Editing a nanobody against a RelE/ParE family toxin

The target, a type II toxin-antitoxin system RelE/ParE family toxin from Runella, presents a mostly helical surface where phenylalanine rings lie among glutamates and other polar side chains. The rings favor burial, while a carboxylate is costly to bury without a polar partner, and a binder has to accommodate both within a small area. All structures and binding outcomes described here come from computation, not experiment.

Target sequence: MAKARLTKEAREDLENIFFELSEYSDAYAKDWTDDFFHQMELLEKFPHLGKIVAKMQMKSLREILVGKYNVTYAVSEEDILVLAIRHSSLK

Starting binder, a 117-residue nanobody: DVQLVESGGGVVQPGGSLRLSCVASGYPLSVFLVGWYRQAPGKEREKVAHILSSGSARYADSAKGRFTISRDESKNTVYLQMNSLRPEDTAAYYCRANLLSTARTYWGQGTLVTVSS

Backbone model:
Amino acid sequence: MAKARLTKEAREDLENIFFELSEYSDAYAKDWTDDFFHQMELLEKFPHLGKIVAKMQMKSLREILVGKYNVTYAVSEEDILVLAIRHSSLK
Amino acid sequence: DVQLVESGGGVVQPGGSLRLSCVASGYPLSVFLVGWYRQAPGKEREKVAHILSSGSARYADSAKGRFTISRDESKNTVYLQMNSLRPEDTAAYYCRANLLSTARTYWGQGTLVTVSS
Repeated sequence: MAKARLTKEAREDLENIFFELSEYSDAYAKDWTDDFFHQMELLEKFPHLGKIVAKMQMKSLREILVGKYNVTYAVSEEDILVLAIRHSSLK
Repeated sequence: DVQLVESGGGVVQPGGSLRLSCVASGYPLSVFLVGWYRQAPGKEREKVAHILSSGSARYADSAKGRFTISRDESKNTVYLQMNSLRPEDTAAYYCRANLLSTARTYWGQGTLVTVSS
């Protein structure tokens, strides 16, 4: 069974997003965060759900959208590693 | 119950320095996302800096290079070291702590900083 983990950088992205959203609305921040973790549970069941961004050797780089944020993750064997969480309007 | 108490504010001349402290009781600050905010008279409250659970810091443009946020886990305290203070830094400074797992936000009562000749 695939297990989803966050890199240090992705965890910091999550914390920054949460802190900024909760500054505006605690309720919205909670809703977004709940959705994010629900999507992580879906990825554990369906690791290839996200669209392919890049493919190299024995892993693929994929993206899903959570609210207005792109979640970039790598699928390798039985592991899912979230690499970055960035607002979709950023390049 | 979590309570945040700020201290260290005061009157200082331009170019001076102050260190603000935010002491938490009721829960370890190390599990919180913590930020410093300020509100000048007639203005909206604005974020100055925040520190992530990893210890990494983020700063508003107005604070970069002059202010440093840090955490001392042994004292359950988050600091804001403010250097090269300017009159426009005059404001009430507030500590905000937020717990990711519950989405709960806590504010301190504030400490006043006045930068004046």

Numbering is sequential along each chain and follows no antibody scheme. In the starting model, the binder's CDR2 loop makes polar contacts with target E12, E15 and N16. Binder L33 in CDR1 and Y37 in the framework lie against target F19, while CDR3 covers target F18 and F19 and reaches S22, E23, D26 and K30. Each variant is built on and compared with the incumbent, the leading design at that point, which is initially the starting binder. Edited positions always belong to the binder.

Variant 1. The edit is R to Y at position 96, in CDR3, and predicted affinity falls sharply. The arginine lies along target F19 and E23, and hydrogen-bonds to S22 and the backbone of F19. The variant cannot be placed reliably on the target, so its contacts are unknown. A rigid, bulky ring may fit poorly where a flexible chain lay. The edit is dropped.

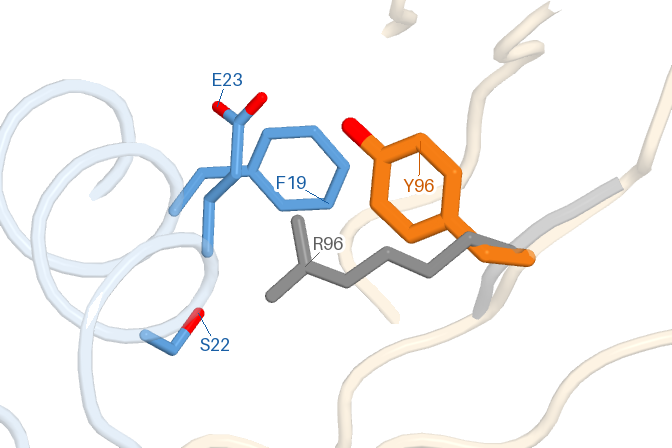
R to Y at position 96, laid onto the earlier design's pose near target F19, S22 and E23, with the old side chain gray, the new one orange and target residues blue. These views use one predicted model apiece and draw its polar contacts as dashes; the discussion ignores those that don't recur across predictions.

Variant 2. Two edits come together, L to N at position 33 and H to Q at position 50 in CDR2, and predicted binding is reduced. In the incumbent, L33 rests against target E15 and F19, while H50 touches F19 and hydrogen-bonds to N16. No dependable binding geometry emerges. Both edits put a polar amide beside the F19 ring, a plausible cost, but their shares cannot be separated. Neither is kept.

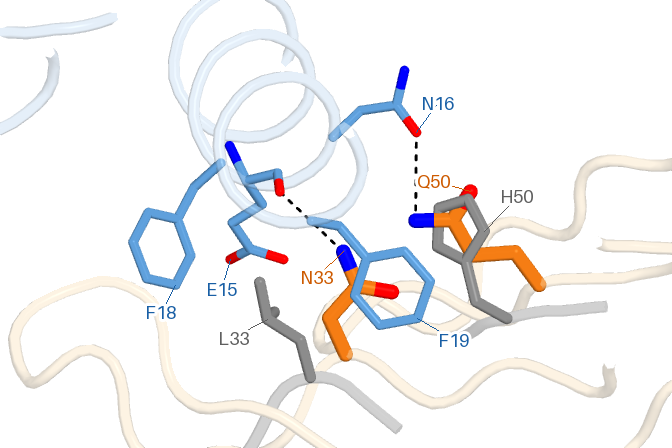
L to N at position 33 and H to Q at position 50, with target E15, N16, F18 and F19.

Variant 3. With L to H at position 33 alone, the predicted effect is strongly negative. The leucine's contacts with target E15 and F19 have no trustworthy counterpart, because the model does not settle on a placement. The imidazole may be too polar or too wide for this spot. The incumbent stands.

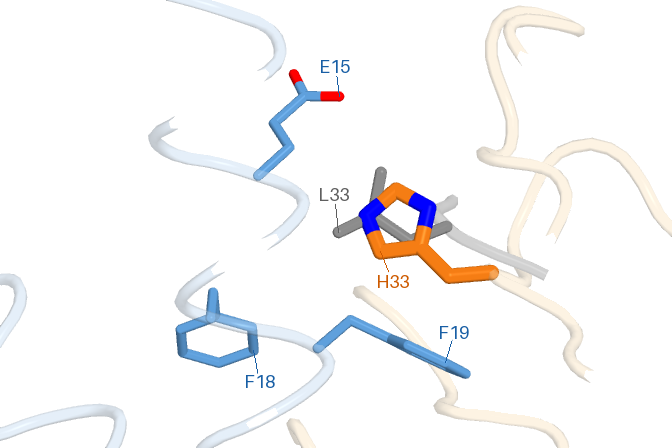
L to H at position 33, with target E15, F18 and F19.

Variant 4. This variant combines V to M at position 34, S to G at position 53, N to L at position 98 and A to S at position 103. It scores far below the incumbent. Originally, V34 only grazes target F19, S53 hydrogen-bonds to E15 through side chain and backbone, N98 meets F18 and F19, and A103 meets F18 and K30. Glycine necessarily gives up the serine's hydroxyl, but the new complex is too uncertain to locate the fault. All four edits are discarded.

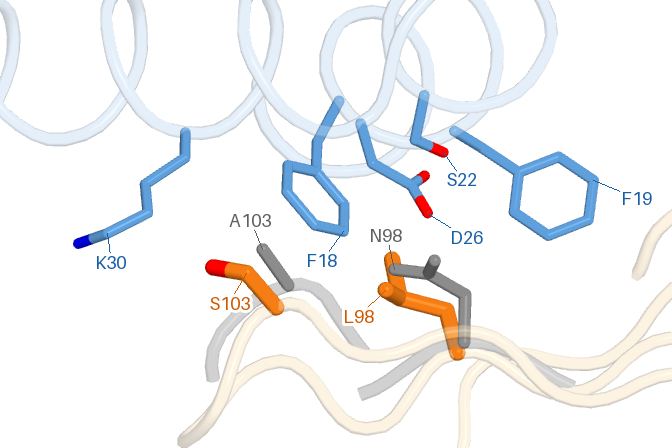
N to L at position 98 and A to S at position 103, laid onto the earlier design's pose near target F18, F19, S22, D26 and K30.

Variant 5. S to H at position 56, in CDR2, is predicted to be damaging. Histidine keeps the serine's hydrogen bond to target E12. Elsewhere, binder K47 and R96 gain salt bridges to target E23 and D26, but Y37 loses F19 and E23, and H50 loses its bond to N16. The larger residue may shift the binder enough that exposed salt bridges cannot repay the lost contacts. Serine stays.

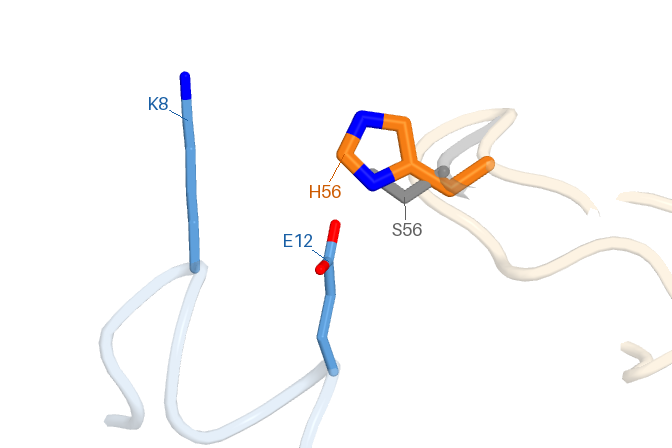
S to H at position 56, with target K8 and E12.

Variant 6. The edit R to N at position 96 scores below the incumbent. Asparagine is polar but much shorter, so it probably cannot reproduce the arginine's bonds to target F19 and S22, and it offers little nonpolar surface to the F19 ring. This remains an inference, since the variant's position on the target is unresolved. The edit is not retained.

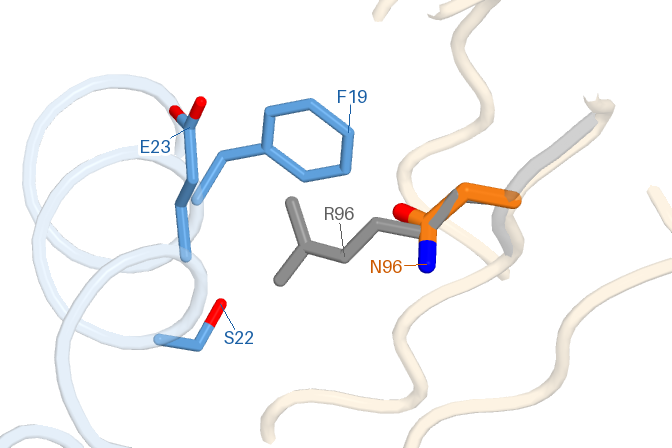
R to N at position 96, laid onto the earlier design's pose near target F19, S22 and E23.

Variant 7. For L to W at position 100, in CDR3, predicted binding is essentially unchanged. Leucine touches target F18, whereas tryptophan spreads over L14, E15, F18 and F37. There is evidently room for a large ring in the model, though the contacts do not explain why the wider coverage brings no predicted gain. The incumbent keeps its leucine.

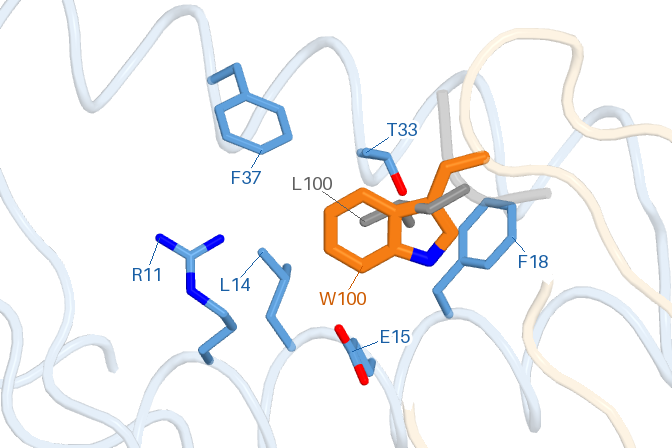
L to W at position 100, with target R11, L14, E15, F18, T33 and F37.

Variant 8. S to T at position 56 is predicted to be tolerated, scoring about level with the incumbent. Threonine preserves the hydrogen bond to target E12 and adds some close contact with it. Binder Y37 gains a hydrogen bond to target E23, and K47 and R96 form salt bridges with the same glutamate. These additions may be worth little because water competes for exposed polar groups. The edit is not carried forward.

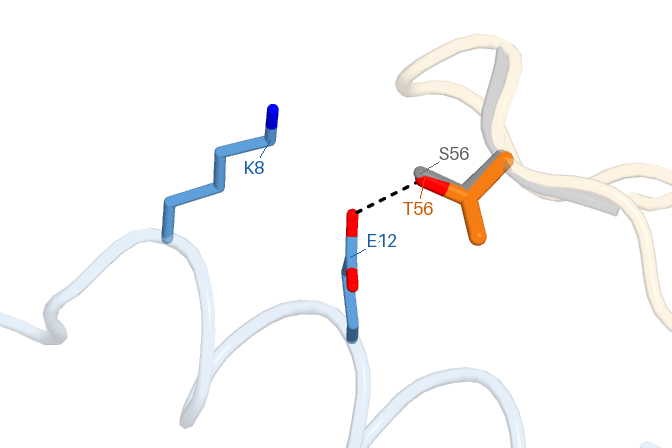
S to T at position 56, with target K8 and E12.

Variant 9. The edits are V to A at position 34, L to F at position 52, R to K at position 96 and L to F at position 100. Predicted affinity falls. In the incumbent, V34 skims target F19, L52 lies against E12 and N16, and L100 against F18. Lysine retains the charge of R96 but lacks its broad hydrogen-bonding group. With no reliable model of the complex, no single edit can be blamed, and the set is dropped.

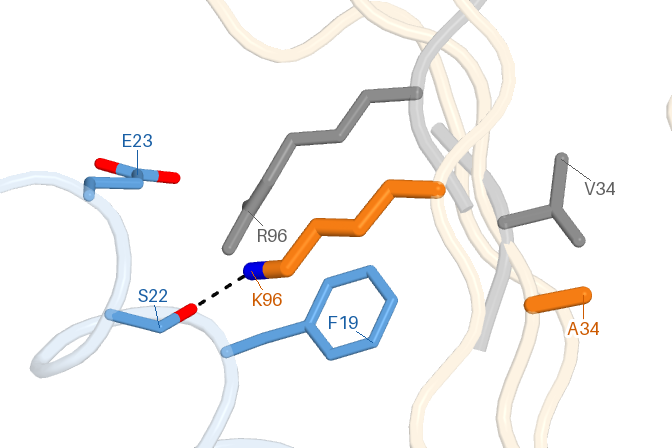
R to K at position 96 and V to A at position 34, with target F19, S22 and E23.

Variant 10. R to Y at position 58, in CDR2, is paired with R to Y at position 96, and predicted binding is greatly reduced. The pair removes the salt bridge from R58 to target E12 along with the arginine bonds at F19 and S22, and the docking becomes uncertain. Y96 alone produces a large predicted loss in variant 1, so this says little about Y58. Both arginines remain.

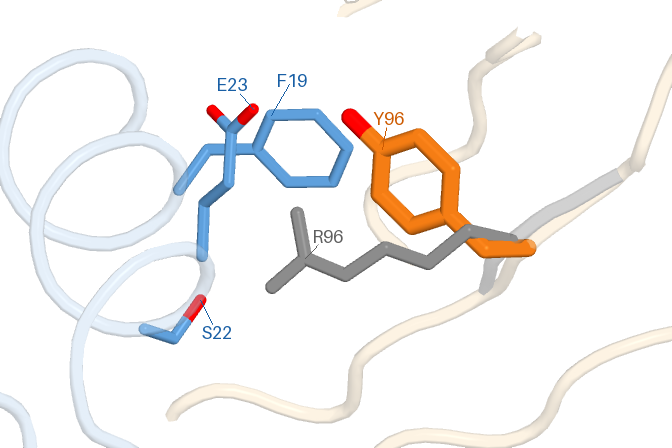
R to Y at position 96, laid onto the earlier design's pose near target F19, S22 and E23.

Variant 11. On changing L to Y at position 33, predicted affinity falls steeply. The leucine's place against target E15 and F19 now has to hold a phenol ring, and again no credible arrangement is found. Together with the histidine result, this suggests that the space is too tight for a ring. The edit is rejected.

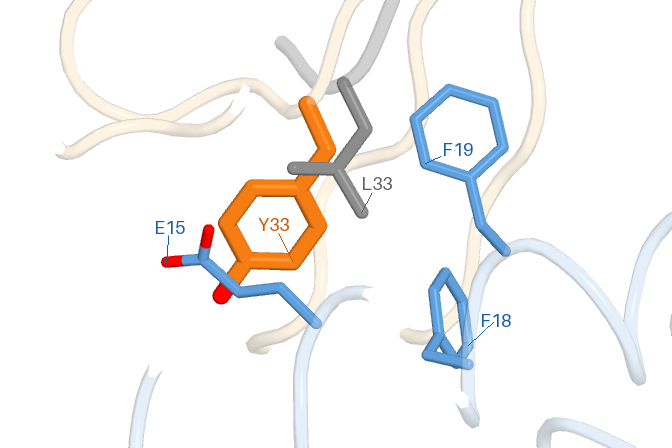
L to Y at position 33, with target E15, F18 and F19.

Variant 12. With L to A at position 33, predicted binding is improved. Alanine still touches target E15 and F19. Binder S54 gains close contact with target E12 and L100 with L14, although the salt bridge from R58 to E12 is lost. A methyl group probably lets the binder settle more comfortably on the helix, which fits the poorer showing of every variant with N, H or Y here. This variant becomes the incumbent.

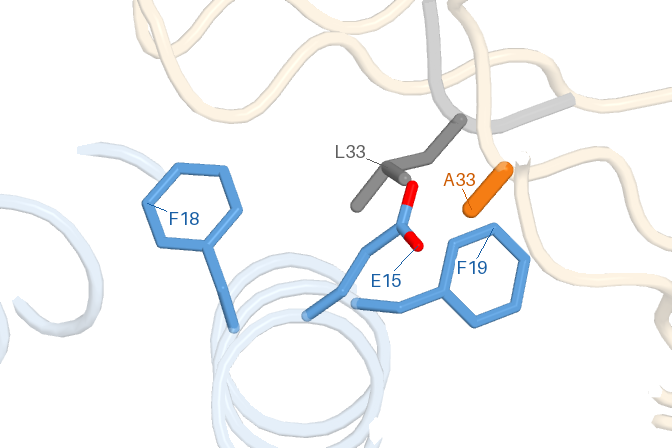
L to A at position 33, with target E15, F18 and F19.

Variant 13. Four edits are made: V to M at position 34, S to A at position 53, N to L at position 98 and L to R at position 100. The predicted effect is strongly negative. Alanine loses both hydrogen bonds that S53 makes to target E15, and binder A33 and S54 lose E15 and E12, respectively. L98 still meets target F18 and F19 but lacks the asparagine's bond to S22. R100 only brushes E15 and F18, where leucine lay against L14 and F18, and M34 remains marginal. Loosening at both the acidic and the nonpolar patch probably contributes. Nothing is carried forward.

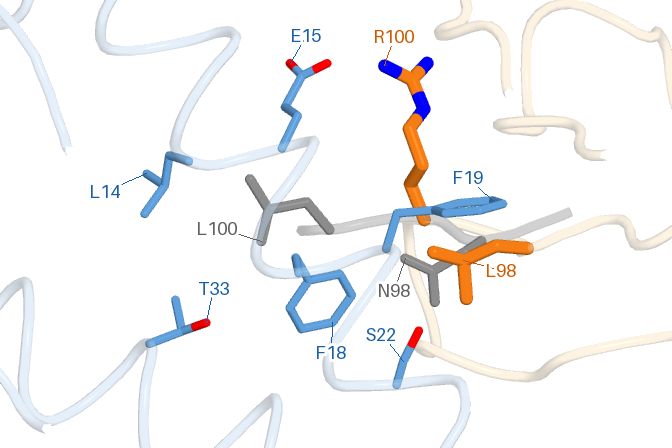
N to L at position 98 and L to R at position 100, with target L14, E15, F18, F19, S22 and T33.

Variant 14. R to Y at position 58 comes with N to F at position 98, and predicted affinity rises. R58 has been making only slight contact with target E12 and N16, whereas tyrosine lies against N16 and hydrogen-bonds to it. F98 meets E15 and F18, in place of the asparagine's contacts with F18, F19 and S22. The binder shifts: R96 trades its bond to the F19 backbone for contact with F18 and a salt bridge to D26. Binder K47 gains target F19 but loses a salt bridge to E20, and Y37 loses E23. Either ring could supply the predicted gain by fitting the helix better. Both enter the new incumbent.

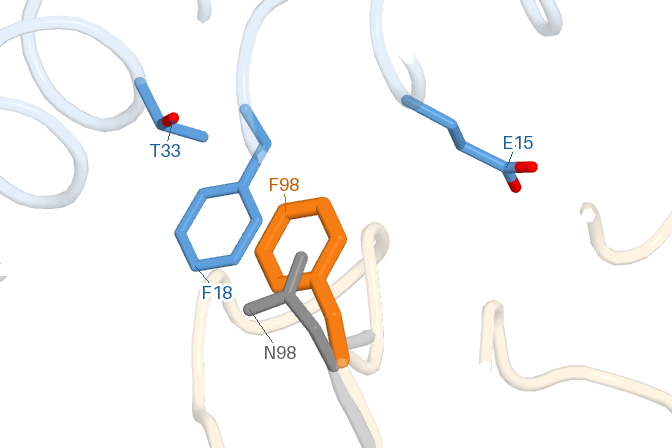
N to F at position 98, with the old binder laid onto the new pose near target E15, F18 and T33.

Variant 15. The combination of L to F at position 52 and F to G at position 98 scores below the incumbent. F52 touches the same target residues as leucine, E12, E15 and N16. Glycine gives up the ring that lay against E15 and F18 and scarcely reaches F18 or F19. Binder S54 and S56 pick up target K8, but Y58 loses its close fit against N16, and K47 loses F19 and E23. The missing ring is the likelier cause, though it is not tested alone. Both edits are dropped.

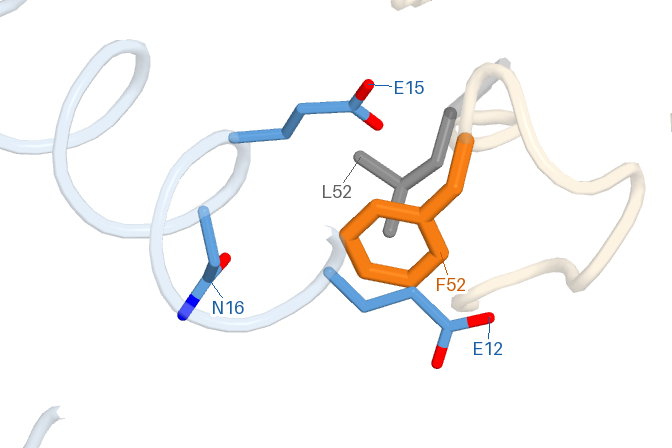
L to F at position 52, with target E12, E15 and N16.

Variant 16. S to T at position 56 and L to F at position 100 are together predicted to be damaging. This time threonine does not hold the hydrogen bond to target E12. Phenylalanine keeps the leucine's contacts with R11 and L14 but loses F37. New contacts from binder Y37 to target F19 and S22 apparently do not compensate. The contrast with variant 8 suggests that an edit's contacts depend on the residues around it. The incumbent is unchanged.

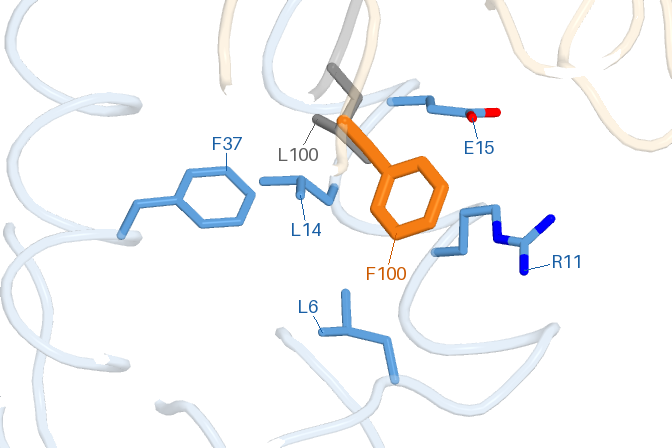
L to F at position 100, with target L6, R11, L14, E15 and F37.

Variant 17. CDR3 receives R to L at position 96, L to F at position 100, A to G at position 103 and T to S at position 105. The set is predicted to be advantageous. Leucine gives up the arginine's bonds to target S22 and D26 and lies against both F18 and F19. F100 meets R11 and E15, leaving L14 and F37. G103 largely withdraws from T33, and S105 keeps the contact with F18. Binder Y37 now rests against target F19 and S22 and hydrogen-bonds to the F19 backbone, while K47 loses F19. A compact nonpolar residue at 96 may cover the rings and leave room for the framework, in a way that Y, N and K would not. No edit is isolated, and all four pass into the new incumbent.

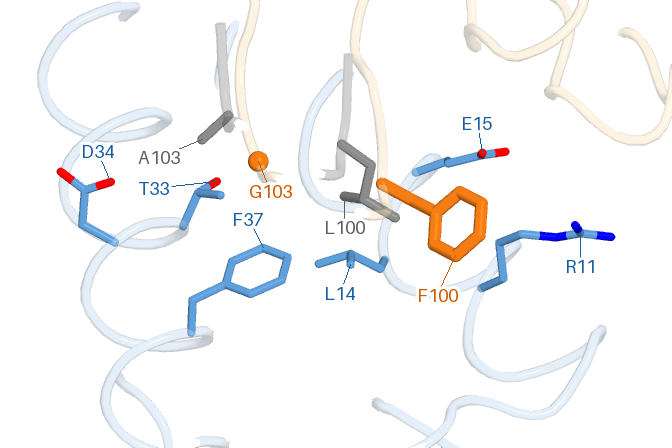
L to F at position 100 and A to G at position 103, with target R11, L14, E15, T33, D34 and F37.

Variant 18. The edits are V to I at position 31, F to Y at position 32, L to R at position 96 and F to L at position 98. Predicted binding is greatly reduced. The CDR1 positions stay almost clear of the target. R96 regains its bonds to target S22 and the F19 backbone but leaves F18, while binder Y37 loses its own bond to that backbone, and Y37 and R45 lose S22. L98 reaches only F18 and F19, whereas phenylalanine also spans L14, E15 and T33. Thinner coverage and a displaced framework plausibly outweigh new CDR2 contacts with E12 and E15. The edits are discarded.

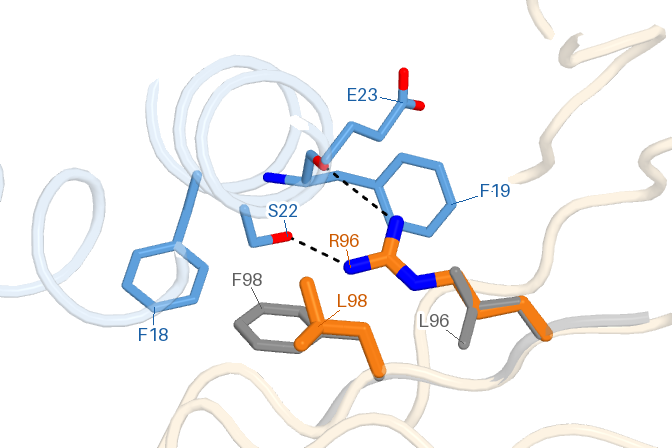
F to L at position 98 and L to R at position 96, with the old binder laid onto the new pose near target F18, F19, S22 and E23.

The best design overall is variant 17, which scores far above the start and has a confidently modelled interface. It carries A33, Y58, L96, F98, F100, G103 and S105.

Final sequence: DVQLVESGGGVVQPGGSLRLSCVASGYPLSVFAVGWYRQAPGKEREKVAHILSSGSAYYADSAKGRFTISRDESKNTVYLQMNSLRPEDTAAYYCLAFLFSTGRSYWGQGTLVTVSS

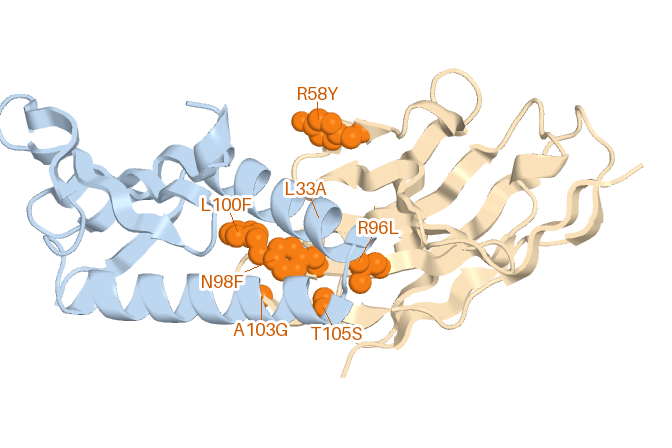
The whole final complex, with the target pale blue, the binder pale orange and the side chains that differ from the start as orange spheres.

The predictions favor a nonpolar cover over target F18 and F19, bordered by hydrogen bonds. At the center, they favor alanine at binder position 33, the only gain traced to a single edit, with leucine at 96 and phenylalanine at 98, both supported by combined edits. Along the polar edge, the favored design uses S53 and S54 to bond to target E15 and E12, with H50, L52 and Y58 around N16. The framework holds the other end, with Y37, R45 and K47 at target F19, S22 and E23, and W107 at D26. Position 100 has room for a ring, without clear evidence of a predicted benefit.

The predictions disfavor rings at position 33, tyrosine or asparagine at 96, and histidine at 56. Every variant that removes the hydroxyl at 53 or puts leucine or glycine at 98 also scores lower, though always alongside other edits. Despite the acidic surface, extra salt bridges do not by themselves raise predicted affinity, and the favored design relies on close fit around the two phenylalanines and on neutral hydrogen-bond donors at the glutamates.